# Fitting a minibinder to a pentapeptide repeat protein

How can a binder grip a surface where acids and bases lie side by side? This site, on a pentapeptide repeat-containing protein from Microbacterium, mixes aspartates, glutamates and arginines with a few nonpolar side chains, so a charge that attracts one neighbour may repel the next. All structures and outcomes here are computed predictions, unverified by measurement.

Target sequence: MARSSTPLAPRISAPDLPATLDPATLRPRIEVIAALVEGLSGEVDASNAHLSESVLRDVDVARLDLSRSRLVDVDIQELRGVEINGRETRWQTVRVTGGRVATLDLSRSSLSGVEFRGLRVDYLTLAGCDAFDVLFVDCIIGSLDAPQAKLGRVAFEGCRVDDVDNRGWKIEHVDLRGLDAVRYLDMAGLRGATMGDQQVTALGRHFAAAVGVDVRD

Starting minibinder, 63 residues: GIDIDIRIIPFPNETINFIYILIHIRVYPDGDLSDWFTITITIEIDLDSDDGPKIDIRITIDR

Here is the predicted structure of the unmutated complex.
Amino acid sequence: MARSSTPLAPRISAPDLPATLDPATLRPRIEVIAALVEGLSGEVDASNAHLSESVLRDVDVARLDLSRSRLVDVDIQELRGVEINGRETRWQTVRVTGGRVATLDLSRSSLSGVEFRGLRVDYLTLAGCDAFDVLFVDCIIGSLDAPQAKLGRVAFEGCRVDDVDNRGWKIEHVDLRGLDAVRYLDMAGLRGATMGDQQVTALGRHFAAAVGVDVRD
Amino acid sequence: GIDIDIRIIPFPNETINFIYILIHIRVYPDGDLSDWFTITITIEIDLDSDDGPKIDIRITIDR
């Protein structure tokens, strides 16, 4: 029965890119359309920018500041860096494929139609964000810091995370079956999420503790 | 209340040779989980410096 597969999957599509992209670089408040930005390195300030129908390729930064920027139809290929500041950003139809980031900060951001694929992030914050139609594939995350997040149609495939801060989650259609998590800070806060049988079994002592059950062998 | 998360990440990517220490502090002034700000302390220890390890410390308050 189709109803037994509720949660609804994230609605993901590839960024809509023109056939020709012109080389560009980034600076604060820049507006670029149909750009190819290659090889960003060092410390880059691209705050308050607007990027559309563009590709960022081979990013390898110490610090990239995208705070308060908008990304619409953007394909990010090989995102590497120590710190990427994406606070208060708006992402619409964005794909990130490959890379490693020590700190990826997306707090207070709005994500719609976003895919993260093959990315390793040691500290990912989605604190206070709105995330609708978001998919993580083959990602490894150290800490997923997401208190007060609003999540709709969010899923994971082949992902691993150490810790999830899920306090204050407001969620619909959140599918955790593809996320191998060591722990969630608020087990009761997972209300409305979907897990598989083996996940629930593996986290059984945590669920029991959350409702006050004392587990002994 | 106050939440503290500390991560020590040696060589966060293959092209940068240093240690990154993140101290992320989330503060809830009135105990309301919807009213918060963060203090972030990052410590970067550059292992390739000619004069021995160089340490950069950055403190950010995001309210």
């Amino acid at each position: 029965m189709a109803r037994s597969s509720t949660p609804l999957a994230p609605r993901i599509s590839a960024p809509d890119l023109p056939a020709t992209l012109d080389p560009a670089t980034l600076r604060p408040r820049i507006e670029v359309i149909a750009a190819l930005v290659e090889g960003l390195s060092g410390e880059v300030d691209a705050s308050n920018a607007h990027l559309s129908e563009s590709v960022l390729r081979d990013v390898d930064v110490a610090r990239l500041d995208l705070s308060r920027s908008r990304l619409v139809d953007v394909d990010i290929q090989e995102l590497r860096g120590v710190e990427i500041n994406g606070r208060e950003t708006r992402w619409q139809t964005v794909r990130v494929t490959g890379g490693r980031v020590a700190t990826l900060d997306l707090s207070r951001s709005s994500l719609s139609g976003v895919e993260f694929r093959g990315l390793r992030v040691d500290y990912l914050t989605l604190a206070g964000c709105d995330a609708f139609d978001v998919l993580f594939v083959d990602c490894i995350i150290g800490s997923l810091d997401a208190p007060q997040a609003k999540l709709g149609r969010v899923a994971f495939e082949g992902c691993r995370v150490d810790d999830v801060d899920n306090r204050g989650w407001k969620i619909e259609h959140v599918d955790l079956r593809g996320l191998d998590a060591v722990r969630y800070l608020d087990m009761a806060g997972l209300r409305g999420a979907t897990m598989g049988d083996q996940q629930v079994t593996a986290l059984g002592r945590h669920f029991a503790a959350a409702v006050g059950v004392d587990v002994r062998d | 209340g106050i939440d503290i998360d500390i991560r020590i990440i040696p060589f966060p990517n293959e092209t940068i040779n240093f240690i990154y220490i993140l101290i992320h502090i989330r503060v809830y002034p009135d105990g309301d989980l919807s009213d918060w700000f963060t203090i972030t302390i990052t410590i970067e220890i550059d292992l390739d410096s000619d004069d021995g390890p160089k340490i950069d410390i950055r403190i950010t308050i995001d309210r």

Each mutant carries one or more swaps in the binder. It is made from the running best, which it replaces only if it ranks higher.

## I9K

What impact does I9K have on predicted binding strength?

Prediction: Binding strength decreases. The binder's loop residue Ile9 rests against the target's Ala102 and Asp122, whereas the lysine mutant cannot be placed reliably. A compact nonpolar side chain may suit this spot better than a flexible, charged one, despite the acid nearby.

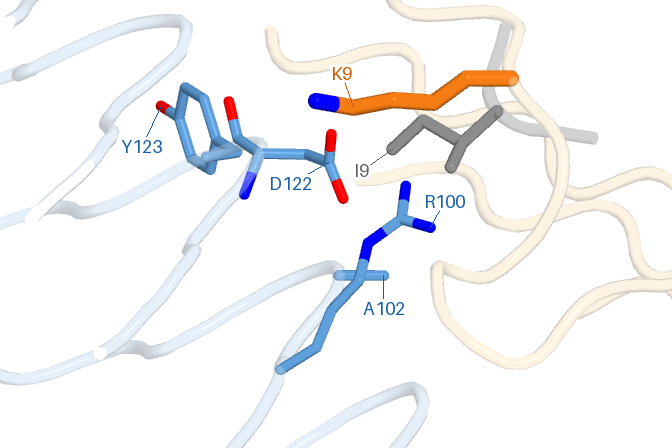
I9K, with the old side chain gray, the new one orange, and target residues Arg100, Ala102, Asp122 and Tyr123 blue. Only one of the repeated predictions is pictured each time, with dashes for its possible hydrogen bonds; a bond that most other predictions lack is treated as absent in the text.

## R7K and S34I

Do R7K and S34I push modelled affinity up or down?

Prediction: Down, sharply. In binder strand 1, Arg7 lies against the target's Asp122 and Gly142, while the binder's loop residue Ser34 grazes target Gln148. The mutant has no dependable pose, and neither swap can be blamed alone.

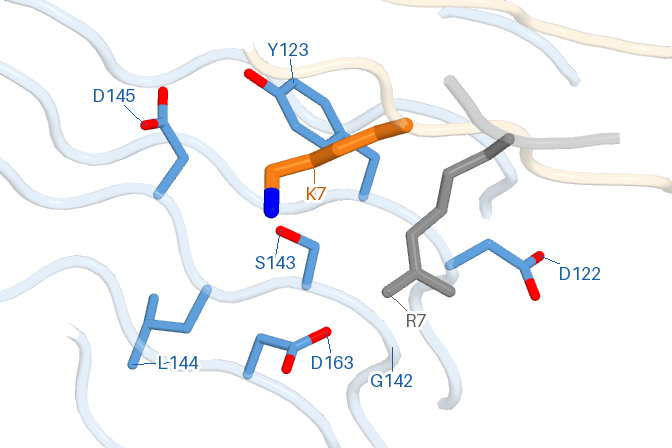
R7K with target residues including Asp122, Gly142 and Ser143.

## L33S

Is the L33S mutant expected to outperform the running best?

Prediction: No, it underperforms. The binder's loop residue Leu33 leans on target Gln148, and with serine the binder's placement becomes uncertain. A small polar side chain probably cannot replace leucine's nonpolar packing.

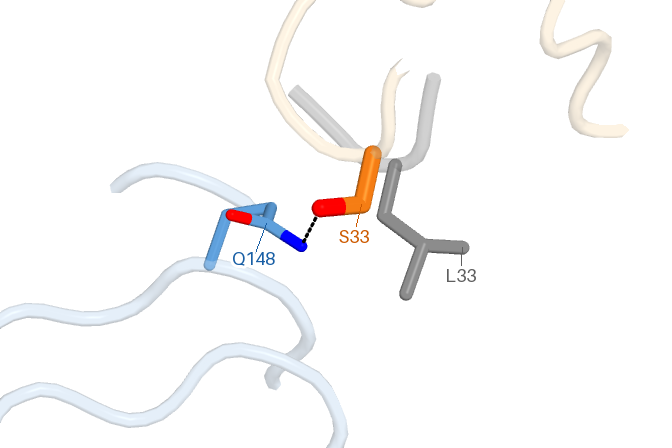
L33S beside target Gln148.

## I9L and L22D

Does the mutant with I9L and L22D lose predicted affinity?

Prediction: Yes, a great deal. Beforehand, binder Ile9 meets the target's Ala102 and Asp122, and Leu22 in binder strand 3 meets target Tyr123. Afterwards, no convincing pose emerges. Putting a carboxylate against an aromatic ring may be costly, but the reshaped loop side chain could also contribute.

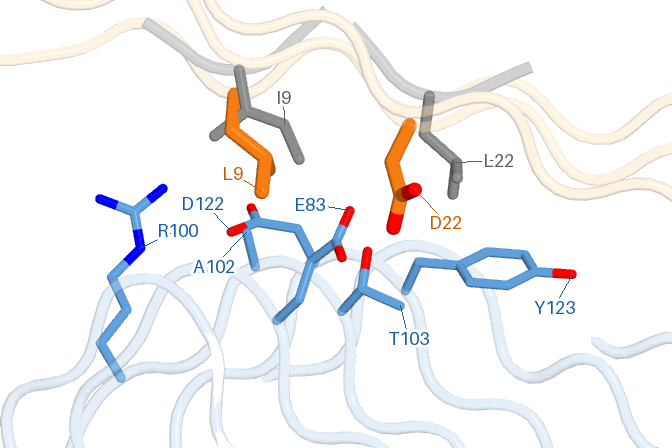
I9L and L22D with target residues including Ala102, Asp122 and Tyr123.

## T15Y

Consider T15Y. Does it raise, lower or preserve computed binding?

Prediction: Raises it, and T15Y is carried forward. Neither threonine nor tyrosine at this position in binder strand 2 keeps a steady hold on the target, so the contacts do not explain the gain.

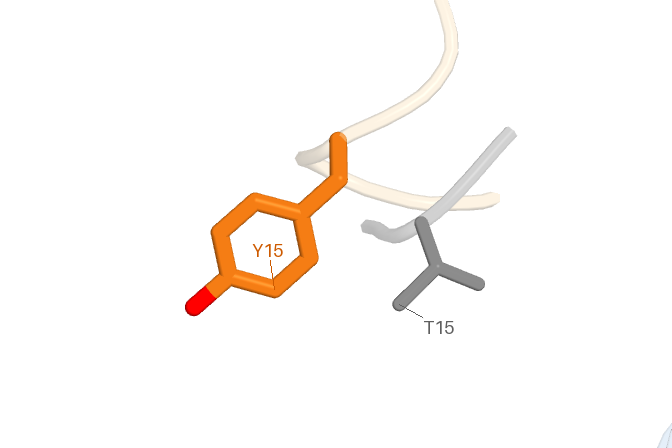
T15Y, with no target residue near enough to draw.

## R58K

How does R58K affect the modelled favourability of binding?

Prediction: It goes down. In binder strand 5, arginine and lysine both form a salt bridge with target Glu43 and press against the like-charged target Arg63. These matching contacts leave the loss unexplained.

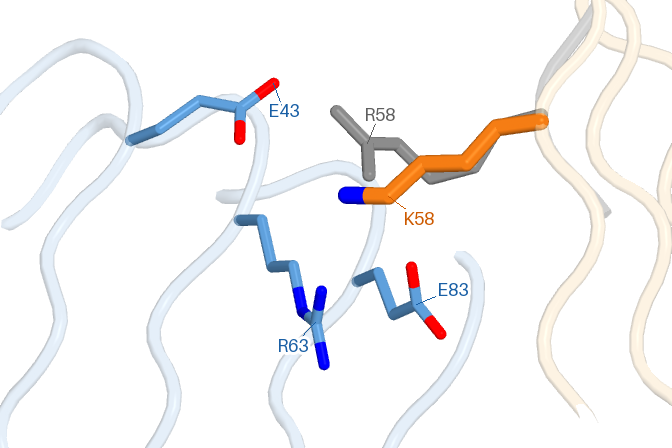
R58K among target residues Glu43, Arg63 and Glu83.

## R7H and Y28W

What do R7H and Y28W do to predicted binding strength?

Prediction: Binding strength decreases. In the running best, binder Arg7 forms a salt bridge with target Asp162 and hydrogen bonds with the target's Ser143 and Asp122 backbone. Histidine instead touches and hydrogen-bonds to target Tyr123. In binder strand 3, Tyr28 only brushes the target's Pro147 and Arg167, while tryptophan sits on target Val82.

The pose shifts too: binder Leu22 gains contact with target Tyr123, and binder Asp5 leaves the target's Tyr123 and Ser143. The two swaps' effects cannot be separated.

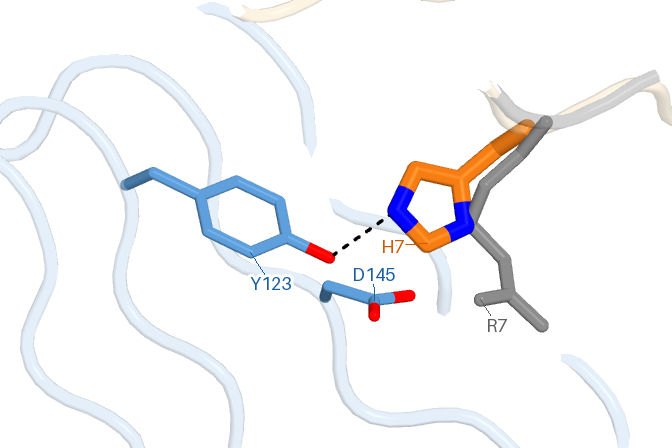
R7H with target residues Tyr123 and Asp145.

## R26Y

Does R26Y move expected affinity up or down?

Prediction: Far down. Arg26, in binder strand 3, hydrogen-bonds to target Thr125 and forms a salt bridge with target Asp145. The mutant has no trustworthy pose, plausibly because neutral tyrosine cannot supply that charge pair.

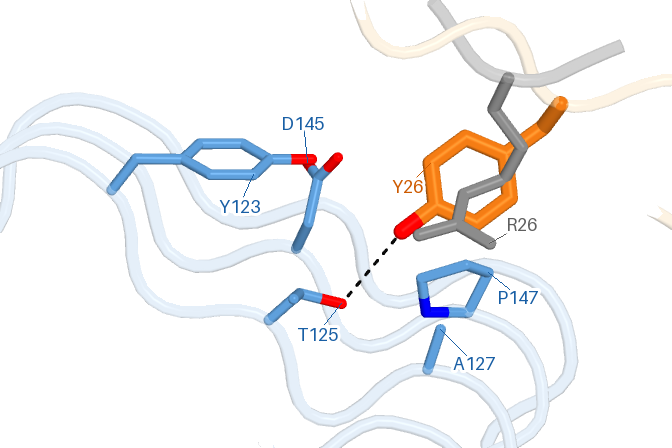
R26Y with target residues including Thr125 and Asp145.

## R58L

Is it fair to say that R58L beats the running best in predicted binding?

Prediction: No, it is about on par and is not kept. Leucine still touches target Arg63, shedding both the repulsion from it and the salt bridge to target Glu43. These changes may roughly cancel, though that does not explain why lysine fares worse.

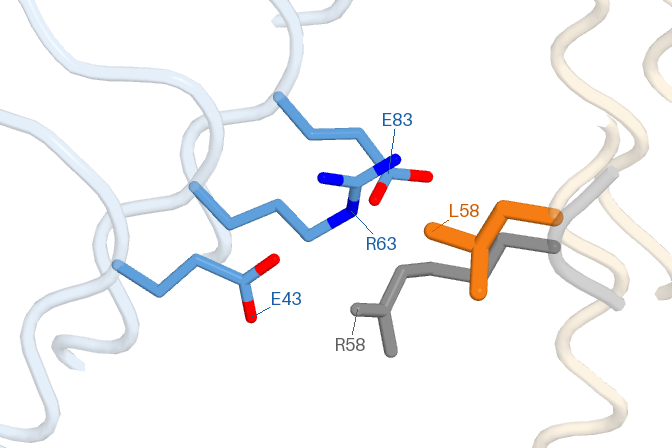
R58L among target residues Glu43, Arg63 and Glu83.

## T60R

Does the T60R mutant lose modelled affinity?

Prediction: No, it gains affinity, and T60R joins T15Y in the running best. Thr60, in binder strand 5, has no lasting target contact, but the longer arginine forms salt bridges with the target's Glu83 and Asp105. These appear to outweigh its nearness to the target's Arg63 and Arg87, a lost hydrogen bond from binder Thr42 to target Glu83, and binder Asp62 now lying near target Asp105.

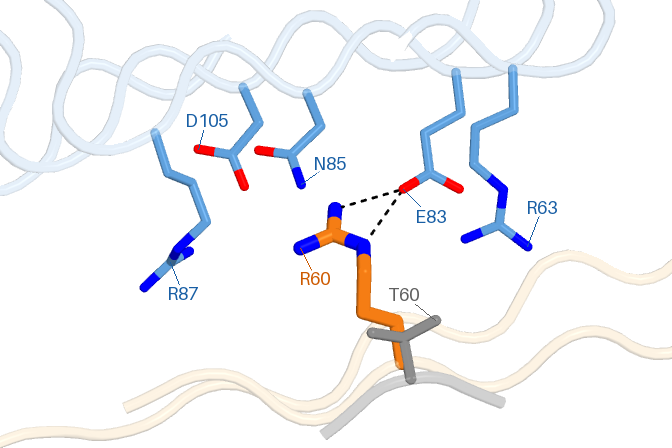
T60R with target residues including Arg63, Glu83, Arg87 and Asp105.

## N13Y and I16K

Consider N13Y with I16K. Do they raise, lower or preserve predicted binding?

Prediction: They raise it, and both are carried forward. Neither original residue holds the target steadily in the running best. In binder strand 2, Tyr13 now lies across the target's Gly81, Val82, Arg100, Val101 and Ala102, hydrogen-bonding to the backbones of Gly81 and Arg100. The binder's loop residue Lys16 merely skims the target's Ser41 and Gly42.

The pose shifts, with binder Asp5 trading the target's Tyr123 and Ser143 for a salt bridge to its Arg167. Tyrosine's broad ring and hydroxyl make it the likelier contributor, but no mutant isolates it.

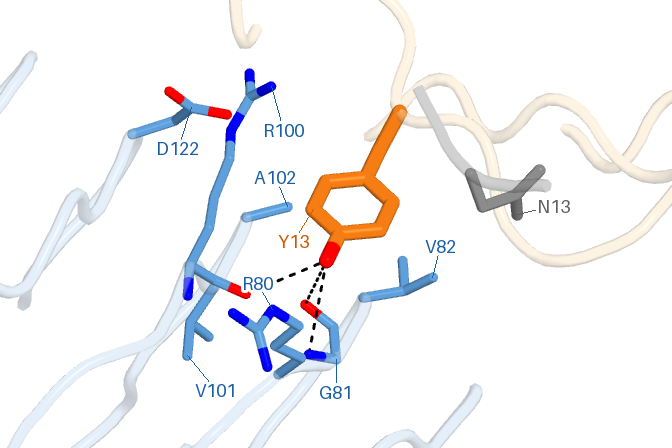
N13Y with target residues including Gly81, Val82, Arg100 and Ala102.

## H24N

How is the computed favourability of binding affected by H24N?

Prediction: It goes down. His24, in binder strand 3, nestles against the target's Thr103 and Tyr123 and hydrogen-bonds to the threonine. Asparagine keeps only the tyrosine contact, suggesting that the ring helps span both partners.

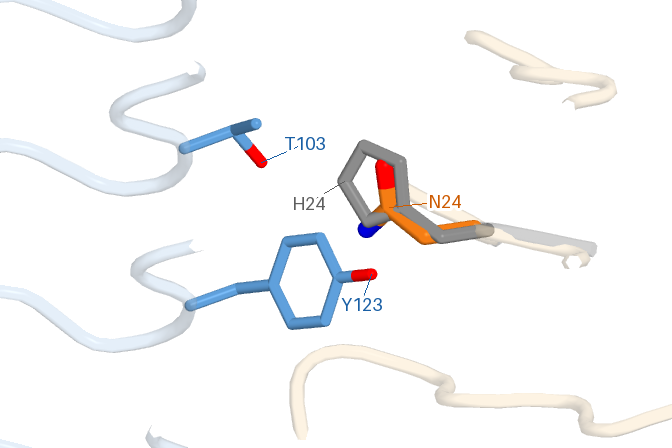
H24N beside target residues Thr103 and Tyr123.

## R26Y in the current background

What impact does R26Y have on predicted binding strength in this running best?

Prediction: Binding strength decreases greatly. Arginine's links to the target's Thr125 and Asp145 vanish, and in a shifted pose the tyrosine meets the target's Val82, Ala102 and Thr103. Binder Asp3, Leu33 and Thr38 lose target Arg167, Gln148 and Arg87, respectively. Binder Arg26 seems to keep the surfaces aligned.

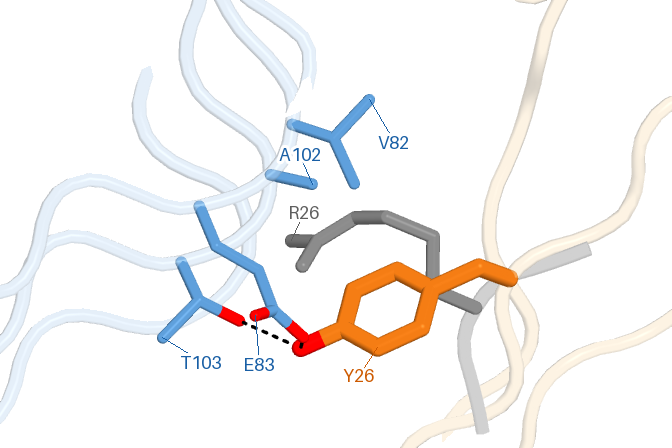
R26Y with target residues Val82, Glu83, Ala102 and Thr103.

## D5E

Does D5E push modelled affinity up or down?

Prediction: Down. Either acid in binder strand 1 pairs with target Arg167 near target Asp165. Elsewhere, binder Asp3 loses its bridge to that arginine, and binder Trp36 and Thr38 lose target Ser107 and Arg87, respectively. Glutamate's extra length may disturb the wider fit.

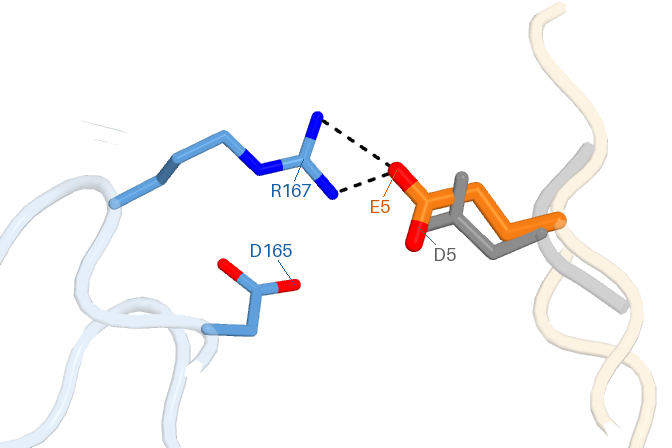
D5E beside target residues Asp165 and Arg167.

## H24Q

Is the H24Q mutant predicted to outperform the running best?

Prediction: No, it underperforms. Like asparagine, glutamine touches target Tyr123 but loses histidine's packing and hydrogen bond with target Thr103. Amides of both lengths fall short, which points to the ring's geometry.

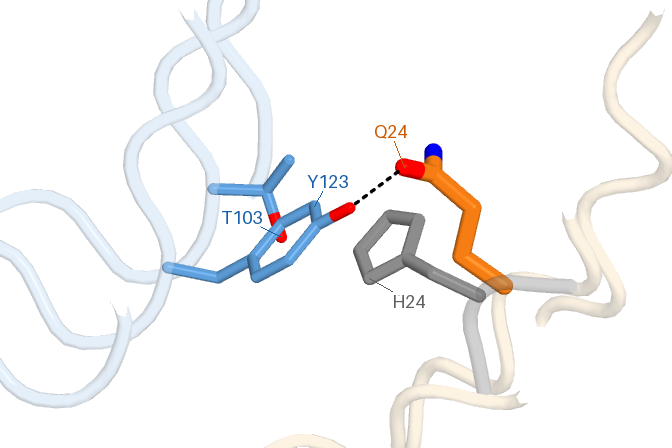
H24Q beside target residues Thr103 and Tyr123.

## R7E

Does the R7E mutant lose expected affinity?

Prediction: No, affinity is roughly preserved, and the running best stands. Glutamate retains arginine's packing against target Tyr123 and hydrogen bond to target Ser143. A salt bridge with target Asp163 goes, but so does repulsion from target Arg183, perhaps balancing it.

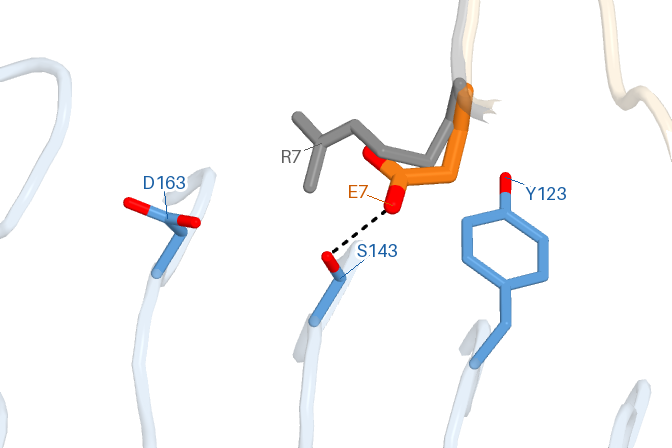
R7E with target residues Tyr123, Ser143 and Asp163.

## D3E

Consider D3E. Does it raise, lower or preserve modelled binding?

Prediction: Roughly preserves it, so the swap is not adopted. Both acids form a salt bridge from binder strand 1 to target Arg167, suggesting room here for either length.

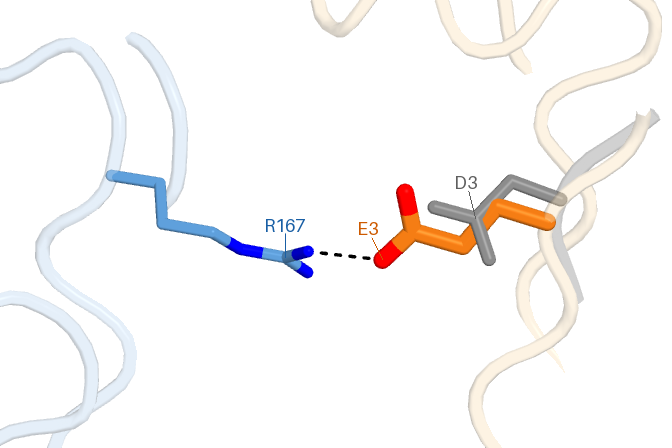
D3E beside target Arg167.

## L33K

How does L33K affect the predicted favourability of binding?

Prediction: It goes down steeply. Binder Leu33 rests against the target's Gln148 and Arg167. Lysine trades this packing for a backbone hydrogen bond to the glutamine and brings positive charge near the arginine. Among other losses, binder Arg26 no longer hydrogen-bonds to target Thr125. Together with L33S, this suggests that nonpolar packing matters here, with repulsion adding to the cost.

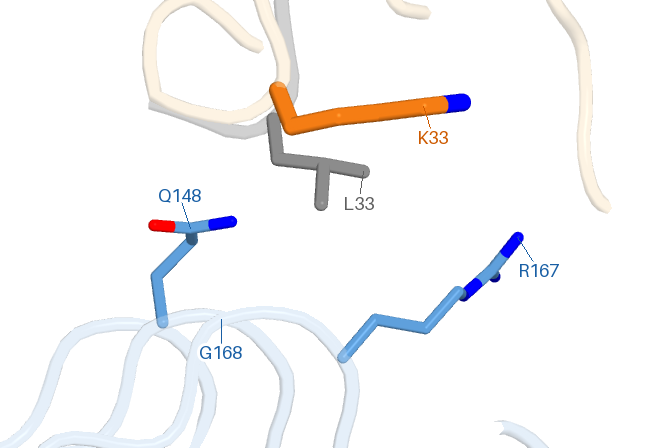
L33K with target residues Gln148, Arg167 and Gly168.

## The final design

The overall best carries N13Y, T15Y, I16K and T60R. It ranks far above the start, and its predicted interface is confident.

Final sequence: GIDIDIRIIPFPYEYKNFIYILIHIRVYPDGDLSDWFTITITIEIDLDSDDGPKIDIRIRIDR

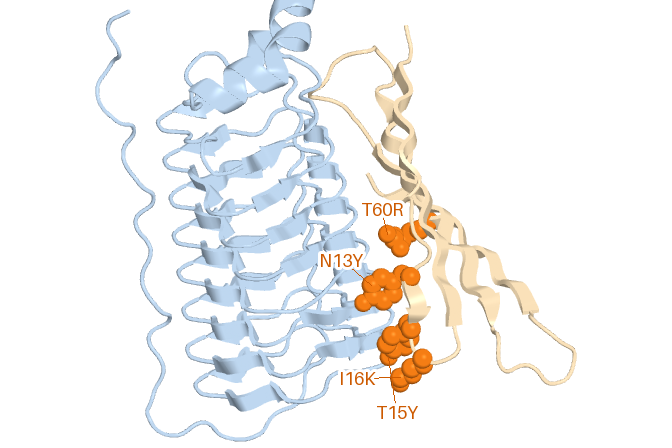
The final complex, with the target pale blue, the binder pale orange and the side chains changed from the start as orange spheres.

## What does this target want from a binder?

The predictions favor tyrosines at binder positions 13 and 15, where they can cover small nonpolar side chains and hydrogen-bond to exposed backbone, although N13Y is only seen alongside I16K. In the final complex, binder Tyr15 lies on the target's Asp60, Val61, Ala62 and Val82 and bonds to the backbones of its Gly42 and Asp60.

They also favor binder arginines at 26 and 60, facing target Asp145 and Glu83, respectively. Histidine suits binder position 24, nonpolar leucine suits 33, and the shorter acid suits 5. Nonpolar side chains at 9 and 22 look useful on thinner evidence. Binder positions 3, 7 and 58 tolerate some swaps, and the last two suggest that a salt bridge beside a like charge can add little.

The swaps to avoid, on these predictions, are tyrosine at binder position 26, serine or especially lysine at 33, amides at 24, glutamate at 5, and lysine at 9 or 58.